Target, an antibiotic biosynthesis monooxygenase from Streptomyces sp. GS7: MQVMVRYTFRPERVDESVALLHAVHADLERARPRGQRYETCRLDGSGSFPALITSDGDPVAAPHHQLASFHRYLAALSEVCSEQPVATCVDEVGSYRPWETWA

Starting antibody Fv: VH: QVQLQESGPGLVKPSETLSLTCTVSGYSITNVYSWNWIRQPFGKGLEWMGYISFAGYTNFNPSLKNRVTISRDTSKNQFSLKLSSVTAADTAVYYCARDNFLTYSFYWGQGTTVTVSS VL: DIQMTQSPSSLSASVGDRVTITCRASQDIYPLLNWYQQKPGKAPKLLIYYAKNLASGVPSRFSGSGSGTDYTFTISSLQPEDIATYFCQQSYNFRFTFGGGTKLEIK

Here is the predicted structure of the unmutated complex.
Amino acid sequence: MQVMVRYTFRPERVDESVALLHAVHADLERARPRGQRYETCRLDGSGSFPALITSDGDPVAAPHHQLASFHRYLAALSEVCSEQPVATCVDEVGSYRPWETWA
Amino acid sequence: QVQLQESGPGLVKPSETLSLTCTVSGYSITNVYSWNWIRQPFGKGLEWMGYISFAGYTNFNPSLKNRVTISRDTSKNQFSLKLSSVTAADTAVYYCARDNFLTYSFYWGQGTTVTVSS
Amino acid sequence: DIQMTQSPSSLSASVGDRVTITCRASQDIYPLLNWYQQKPGKAPKLLIYYAKNLASGVPSRFSGSGSGTDYTFTISSLQPEDIATYFCQQSYNFRFTFGGGTKLEIK
Repeated sequence: MQVMVRYTFRPERVDESVALLHAVHADLERARPRGQRYETCRLDGSGSFPALITSDGDPVAAPHHQLASFHRYLAALSEVCSEQPVATCVDEVGSYRPWETWA
Repeated sequence: QVQLQESGPGLVKPSETLSLTCTVSGYSITNVYSWNWIRQPFGKGLEWMGYISFAGYTNFNPSLKNRVTISRDTSKNQFSLKLSSVTAADTAVYYCARDNFLTYSFYWGQGTTVTVSS
Repeated sequence: DIQMTQSPSSLSASVGDRVTITCRASQDIYPLLNWYQQKPGKAPKLLIYYAKNLASGVPSRFSGSGSGTDYTFTISSLQPEDIATYFCQQSYNFRFTFGGGTKLEIK
């Protein structure tokens, strides 16, 4: 099951928001929770940061929700976001892993 | 916008099963959010009973000791509560509610009163 | 389960007074706490999320603060329409629990 969450940060708060997100992803790398993918990107020119979250279990109770770094990120959202975040169900149409491909 | 409407019998006999349905309009229950049942006994506090997620996973309040079942009918955009072996202590206002995925706060239906009495 | 202890259970105040209600969580909830207003016979209405953020359309006389285990809800100048029961709800985990509520009355 995949969910995309789009975060839109105030321009002056982008660096702070990225630091919070880096902490979340650093904790994911340490904890290595099973059955989860979590990718965060920045859309060019918009200040928008989509996160694509994949879970093999209940997406509401996904492992990242228990990370202290994720709670700190959530607690900051009211101050750093210029819009309320939007969450949407998505279906994976395809995936390709170029770093593992031999030409 | 999104509207949640509870429906079901207002009177249930002791030892029977309480059954309620929440009809959701303006938003698909298979989209993000969790779909919750919360009750409030008369003059008392609120008690979260459980949810069914947009992905169909369930999670229940363990204090209800396996008496709770929550299911959904995605073709009717409805989710339902069954509470087995009811007693007078189960008399309450029952709310269905959508959990906001981003704030983890509830958007509530109107509530329906269920009385457990002979 | 995370216990939410709310105080006081009832409160009587005059129009214009500053009103303060507290919630204490049995563990750190990382300011993941919501405040609701419930008028008699009505569904609860969200006032504050993430401990301090006003929900859309909520008057600025309402505020929240706190961190760790201790949280405070304040009405800066009580109005007649603020007669209601107020309660907190932790949003830290998915076994949501609520404070016992505070019934607010006008003298």

The target site spans strands (Met1 to Tyr7, Val86 to Cys89), loops (around Asp58, Val60 and Pro85) and a helical stretch (His65 to Ser78). Numbering is sequential along each chain; binder residues are marked heavy or light, and all others are the target's. Every structure and binding change here comes from computer modelling, not measurement.

## Round 1: CDR-H2 and CDR-H3

Q: What follows from mutating heavy serine 53 to threonine and heavy phenylalanine 101 to proline?

A: The design ranks far worse than the start. Heavy Ser53 originally grazes Asp58 and Val60, and heavy Phe101 rests against His65 and Ala87. The mutant has no reliable pose, so its contacts explain nothing, though proline may distort the loop.

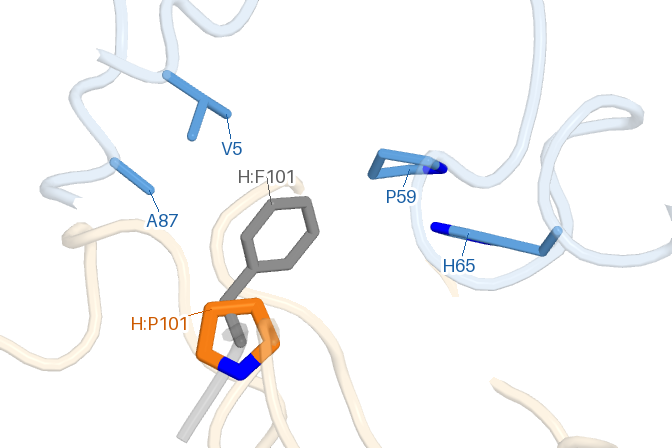
Heavy phenylalanine 101 to proline near Val5, Pro59, His65 and Ala87, with the old side chain gray, the new orange and the target blue. These views use one predicted model apiece and draw its polar contacts as dashes; the description keeps to bonds found in a majority of the models.

## Round 2: CDR-L1

Q: How does light leucine 32 to valine fare?

A: The modelled interface improves, making this the baseline. Both side chains touch His71, but the smaller valine may let neighbors settle: heavy Tyr104 reaches His71 and heavy Asn31 hydrogen-bonds to the Cys89 backbone, although light Asn53 loses its bond to Ser78.

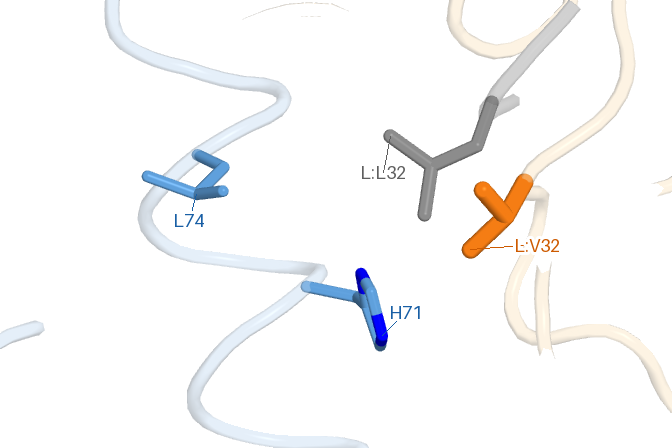
Light leucine 32 to valine, with His71 and Leu74.

## Round 3: CDR-H2 and CDR-H3

Q: What about heavy alanine 55 to valine with heavy leucine 102 to phenylalanine?

A: The ranking hardly moves, and the baseline stays. Heavy Val55 keeps alanine's contacts with Met1 and Pro59. Heavy Phe102 extends beyond Pro85 to Val5, Tyr7, Val86 and Ala87, but light Tyr50 loses its hold on His71, perhaps offsetting that.

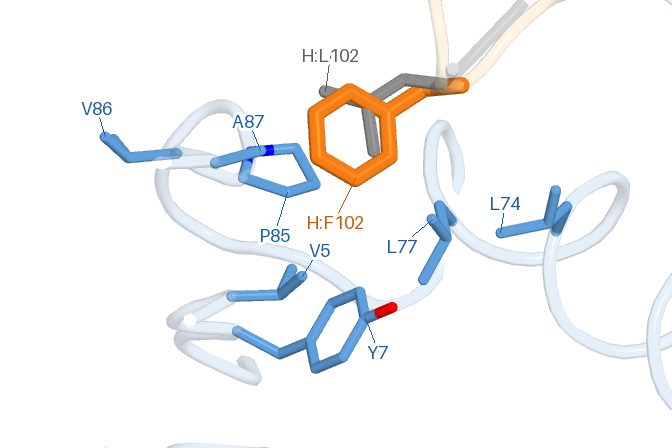
Heavy leucine 102 to phenylalanine, with Val5, Tyr7 and Pro85 to Ala87.

## Round 4: CDR-H2

Q: What does heavy serine 53 to isoleucine do?

A: It ranks far worse. In the baseline, heavy Ser53 hydrogen-bonds to Asp58 and touches Val60. Isoleucine lies against Asp58 and Pro59 with no hydroxyl to offer, and heavy Phe54 loses Val3. A branched side chain may crowd this spot.

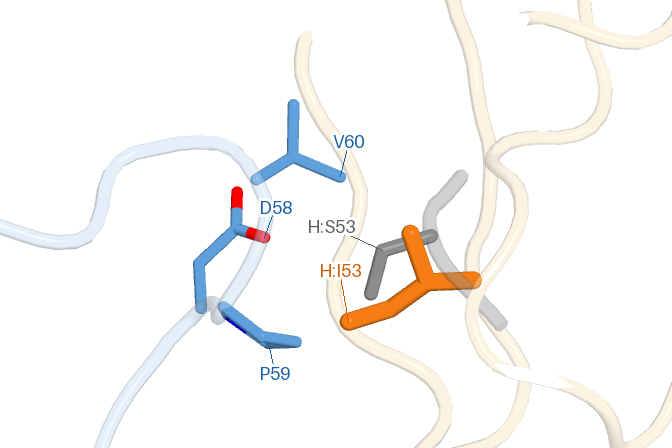
Heavy serine 53 to isoleucine, with Asp58, Pro59 and Val60.

## Round 5: CDR-H1 and CDR-L3

Q: How do heavy serine 34 to alanine and light asparagine 93 to lysine compare with the baseline?

A: They outperform it in silico and are kept. Heavy Ala34 retains serine's contact with Val60, plausibly a better nonpolar match. Light Lys93 lies along Gln66, which asparagine only brushes, and the light Tyr92 backbone gains a hydrogen bond to Gln66. Either mutation could be responsible.

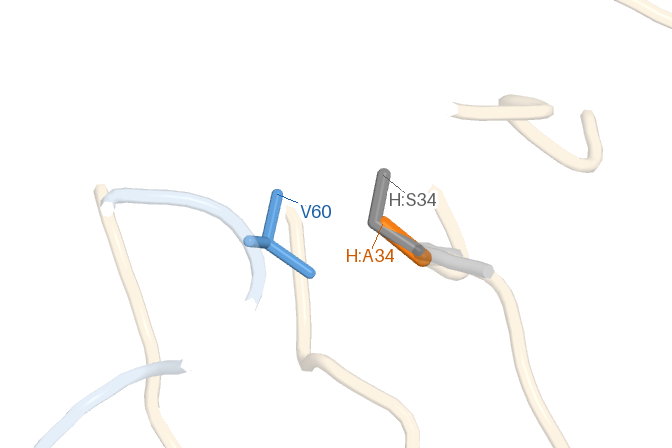
Heavy serine 34 to alanine, with Val60.

## Round 6: CDR-H2 and CDR-L2

Q: What happens with heavy tyrosine 57 to histidine and light tyrosine 50 to glutamine?

A: The modelled interface deteriorates sharply. Heavy His57 keeps Gly57 and Asp58 but loses Pro59. Light Tyr50 hydrogen-bonds to His71 and covers Leu74 and Ala75, whereas glutamine merely grazes Leu74. Both swaps shed aromatic surface, a likely cost.

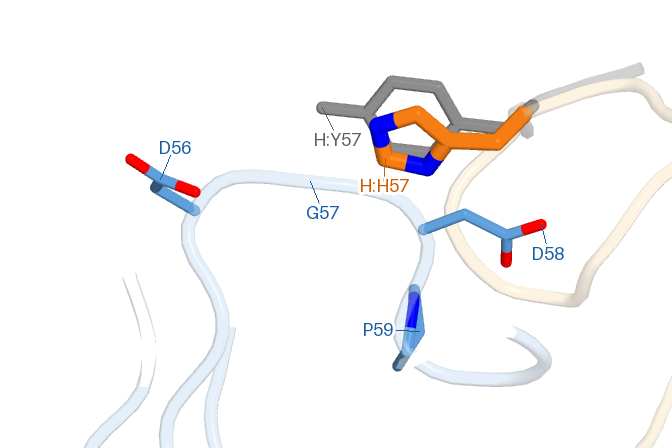
Heavy tyrosine 57 to histidine, with Asp56 to Pro59.

## Round 7: CDR-H3

Q: Where does heavy aspartate 99 to methionine, with heavy leucine 102 to phenylalanine, rank?

A: It ranks better and becomes the baseline. Heavy Phe102 again spreads from Pro85 across Val5, Tyr7, Val86 and Ala87, a largely nonpolar patch, while heavy Phe101 gains Val3 and Ala87. Neither residue at heavy 99 steadily touches the target, so its effect may be indirect. Given round 3, the phenylalanine cannot take sole credit.

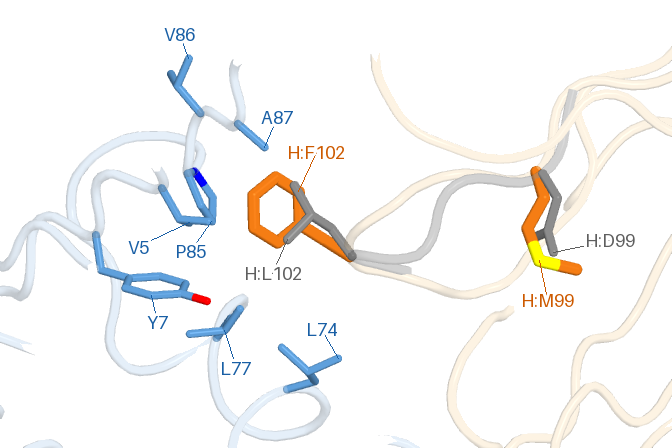
Heavy leucine 102 to phenylalanine and aspartate 99 to methionine, with Val5, Tyr7 and Pro85 to Ala87.

## Round 8: CDR-H3 and light framework

Q: What comes of heavy tyrosine 104 to asparagine and light tyrosine 49 to tryptophan?

A: The pair underperforms in silico. Heavy Tyr104 hydrogen-bonds to His65 and nestles against Phe70, His71 and Leu74; the shorter asparagine makes no lasting contact, the likelier cause. Light 49 only skims Ser78 either way.

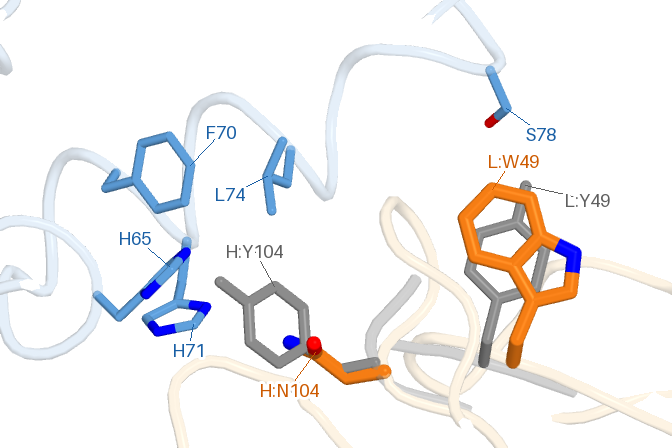
Heavy tyrosine 104 to asparagine and light tyrosine 49 to tryptophan, with His65, Phe70, His71, Leu74 and Ser78.

## Round 9: CDR-H3 and CDR-L3

Q: What is the effect of heavy phenylalanine 102 to leucine with light lysine 93 to asparagine?

A: These reversions rank worse. Heavy Leu102 retains only Pro85, and heavy Tyr104 slips off Phe70. Light 93 now just brushes Gln66 as either residue, which points toward the lost ring.

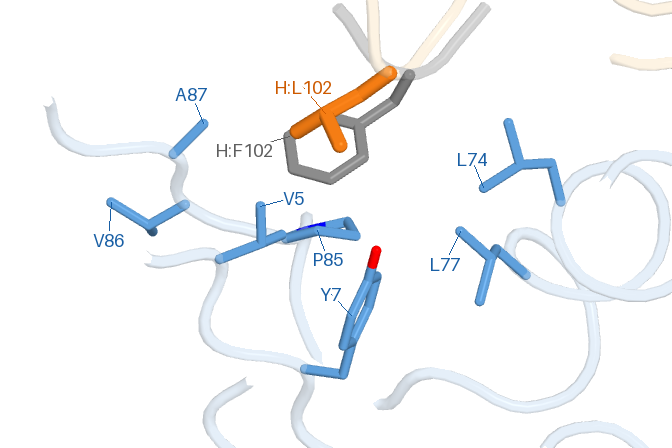
Heavy phenylalanine 102 to leucine, with Val5, Tyr7 and Pro85 to Ala87.

## Round 10: CDR-H2 and CDR-H3

Q: How do heavy tyrosine 51 to leucine and heavy phenylalanine 101 to leucine perform?

A: They underperform heavily in silico. Heavy Leu51 gives up tyrosine's hydrogen bond to Asp58 and its packing against Val60. Heavy Leu101 trades Val3, Val5 and Ala87 for Val60. Hydrophobicity alone seems insufficient without the rings' reach and shape.

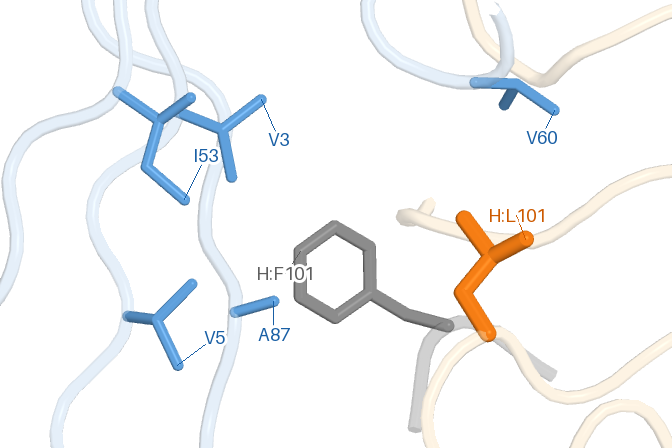
Heavy phenylalanine 101 to leucine, with Val3, Val5, Val60 and Ala87.

## Round 11: CDR-H2

Q: What about heavy phenylalanine 54 to asparagine with heavy tyrosine 57 to serine?

A: The result ranks far worse. Heavy Phe54 covers Met1, Val3, Pro59 and Cys89, while asparagine only grazes Pro59 and Cys89. Heavy Ser57 keeps Asp58 but loses Gly57 and Pro59. Small polar residues probably leave this nonpolar surface exposed.

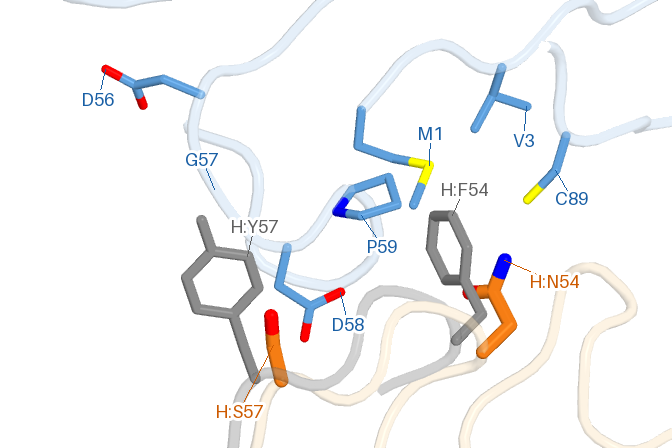
Heavy phenylalanine 54 to asparagine and tyrosine 57 to serine, with Met1, Val3, Asp56 to Pro59 and Cys89.

## Round 12: CDR-H3

Q: What do heavy phenylalanine 101 to histidine and heavy phenylalanine 102 to leucine do?

A: The modelled interface deteriorates. Heavy His101 holds Ala87 but drops Val3 and Val5, and heavy Leu102 retreats to Pro85. Histidine's polar ring presumably suits the valines poorly, though the two effects cannot be separated.

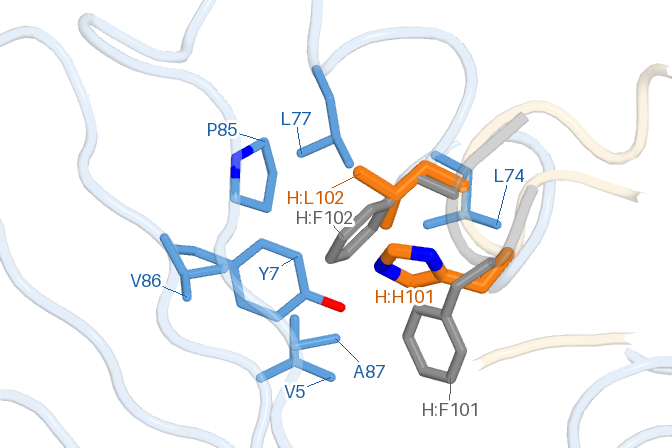
Heavy phenylalanine 102 to leucine and phenylalanine 101 to histidine, with Val5, Tyr7 and Pro85 to Ala87.

## Round 13: CDR-L2 and CDR-L3

Q: How does the design respond to light lysine 52 to glutamate and light tyrosine 92 to glycine?

A: It ranks worse. Light Lys52 sits loosely by Glu79, which may repel glutamate. Light Gly92 forfeits tyrosine's packing against Gln66 and His71, only skimming Gln66, and may loosen the loop.

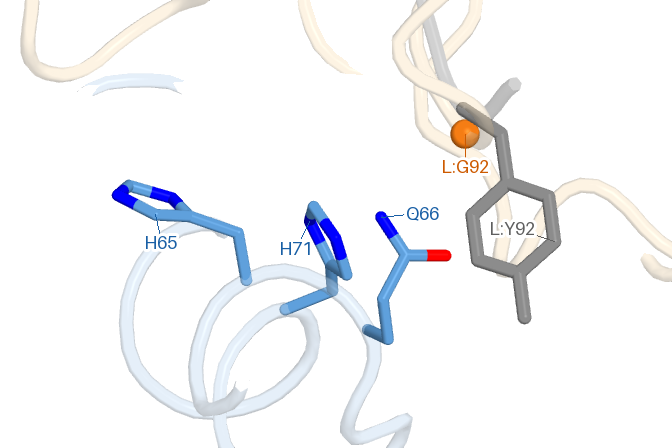
Light tyrosine 92 to glycine, with His65, Gln66 and His71.

## Round 14: CDR-H3 and CDR-L2

Q: What results from heavy phenylalanine 102 to isoleucine with light asparagine 53 to glutamine?

A: The variant underperforms in silico. Heavy Ile102, like leucine, reaches only Pro85, and heavy Phe101 leaves Val3 and Val5. Light Gln53 keeps asparagine's hydrogen bond to the Ala75 backbone and adds another to Ser78, apparently without compensating.

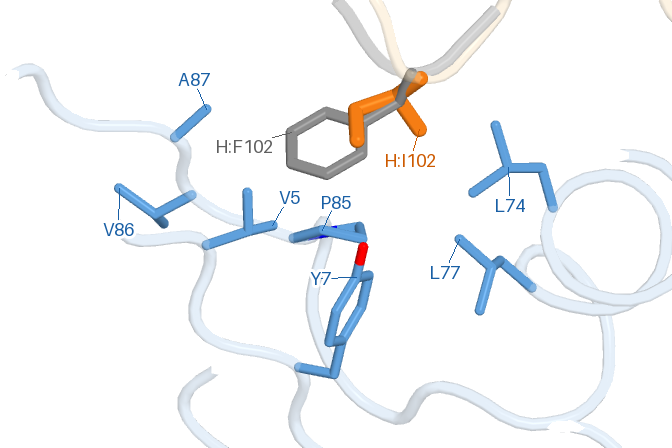
Heavy phenylalanine 102 to isoleucine, with Val5, Tyr7 and Pro85 to Ala87.

## Round 15: CDR-H1

Q: What does heavy tyrosine 33 to valine do?

A: It ranks about level, leaving the baseline in place. Valine nearly loses tyrosine's contact with Val60, but heavy Phe54 and heavy Phe101 pick up Val60, perhaps filling in.

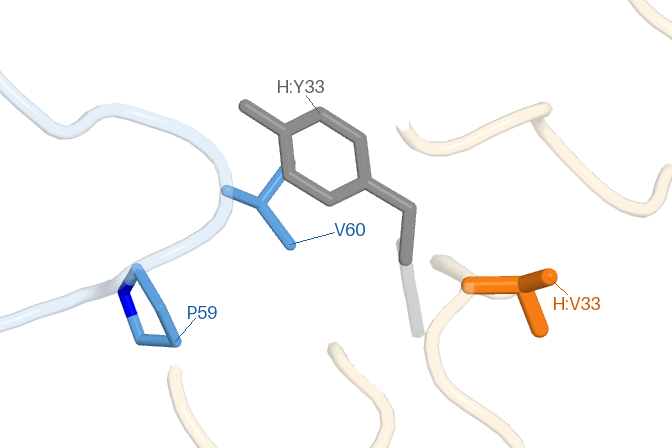
Heavy tyrosine 33 to valine, with Pro59 and Val60.

## Round 16: CDR-L3

Q: How do light tyrosine 92 to leucine and light phenylalanine 96 to tyrosine fare?

A: The modelled interface improves, and both are kept. Light Leu92 exchanges packing against Gln66 and His71 for a backbone hydrogen bond to Gln66. Light Lys93 also bonds to Gln66, and light Tyr30 gains Leu67 and His71. Light Tyr96 brushes Val60, where phenylalanine has no steady contact. The loop may seat better, through either mutation.

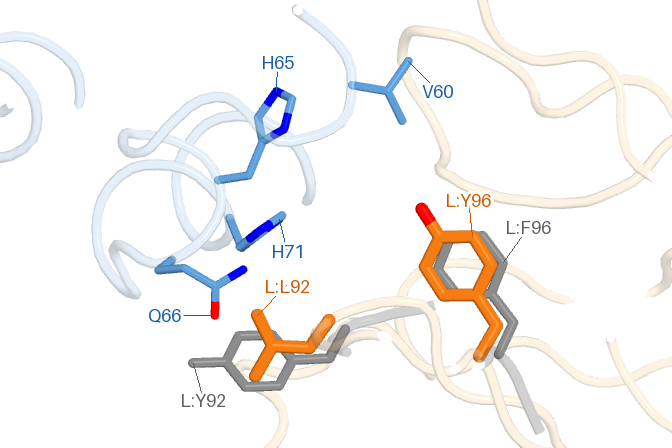
Light tyrosine 92 to leucine and phenylalanine 96 to tyrosine, with Val60, His65, Gln66 and His71.

## The resulting design

The round 16 design is the best overall and ranks far better than the start, with a confidently predicted interface. It carries heavy Ala34, Met99 and Phe102, and light Val32, Leu92, Lys93 and Tyr96.

Final sequence: VH: QVQLQESGPGLVKPSETLSLTCTVSGYSITNVYAWNWIRQPFGKGLEWMGYISFAGYTNFNPSLKNRVTISRDTSKNQFSLKLSSVTAADTAVYYCARMNFFTYSFYWGQGTTVTVSS VL: DIQMTQSPSSLSASVGDRVTITCRASQDIYPVLNWYQQKPGKAPKLLIYYAKNLASGVPSRFSGSGSGTDYTFTISSLQPEDIATYFCQQSLKFRYTFGGGTKLEIK

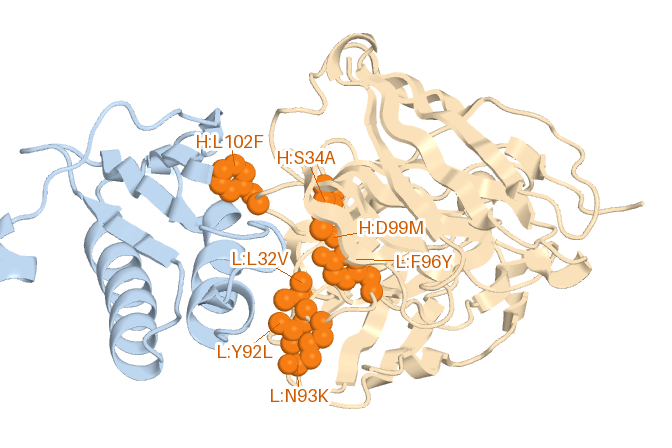
The final complex, with the target pale blue, the binder pale orange and the mutated side chains as orange spheres.

## What the target wants

The predictions favor aromatic cover over the strands, from heavy Phe54, Phe101 and Phe102. At the Asp58 loop they favor heavy Tyr51 for its hydrogen bond, heavy Tyr57 against Pro59, and a small serine at heavy 53. Along the helix, heavy Tyr104 and light Tyr50 combine packing with hydrogen bonds to His65 and His71, while compact light Val32 touches His71 and light Leu92 and Lys93 bond to Gln66.

The predictions disfavor smaller or more polar replacements for those aromatics, branched residues at heavy 53, proline at heavy 101, and light Gly92 together with light Glu52. Heavy 33 appears more tolerant. Most of these preferences come from paired mutations, so each position's share remains an inference.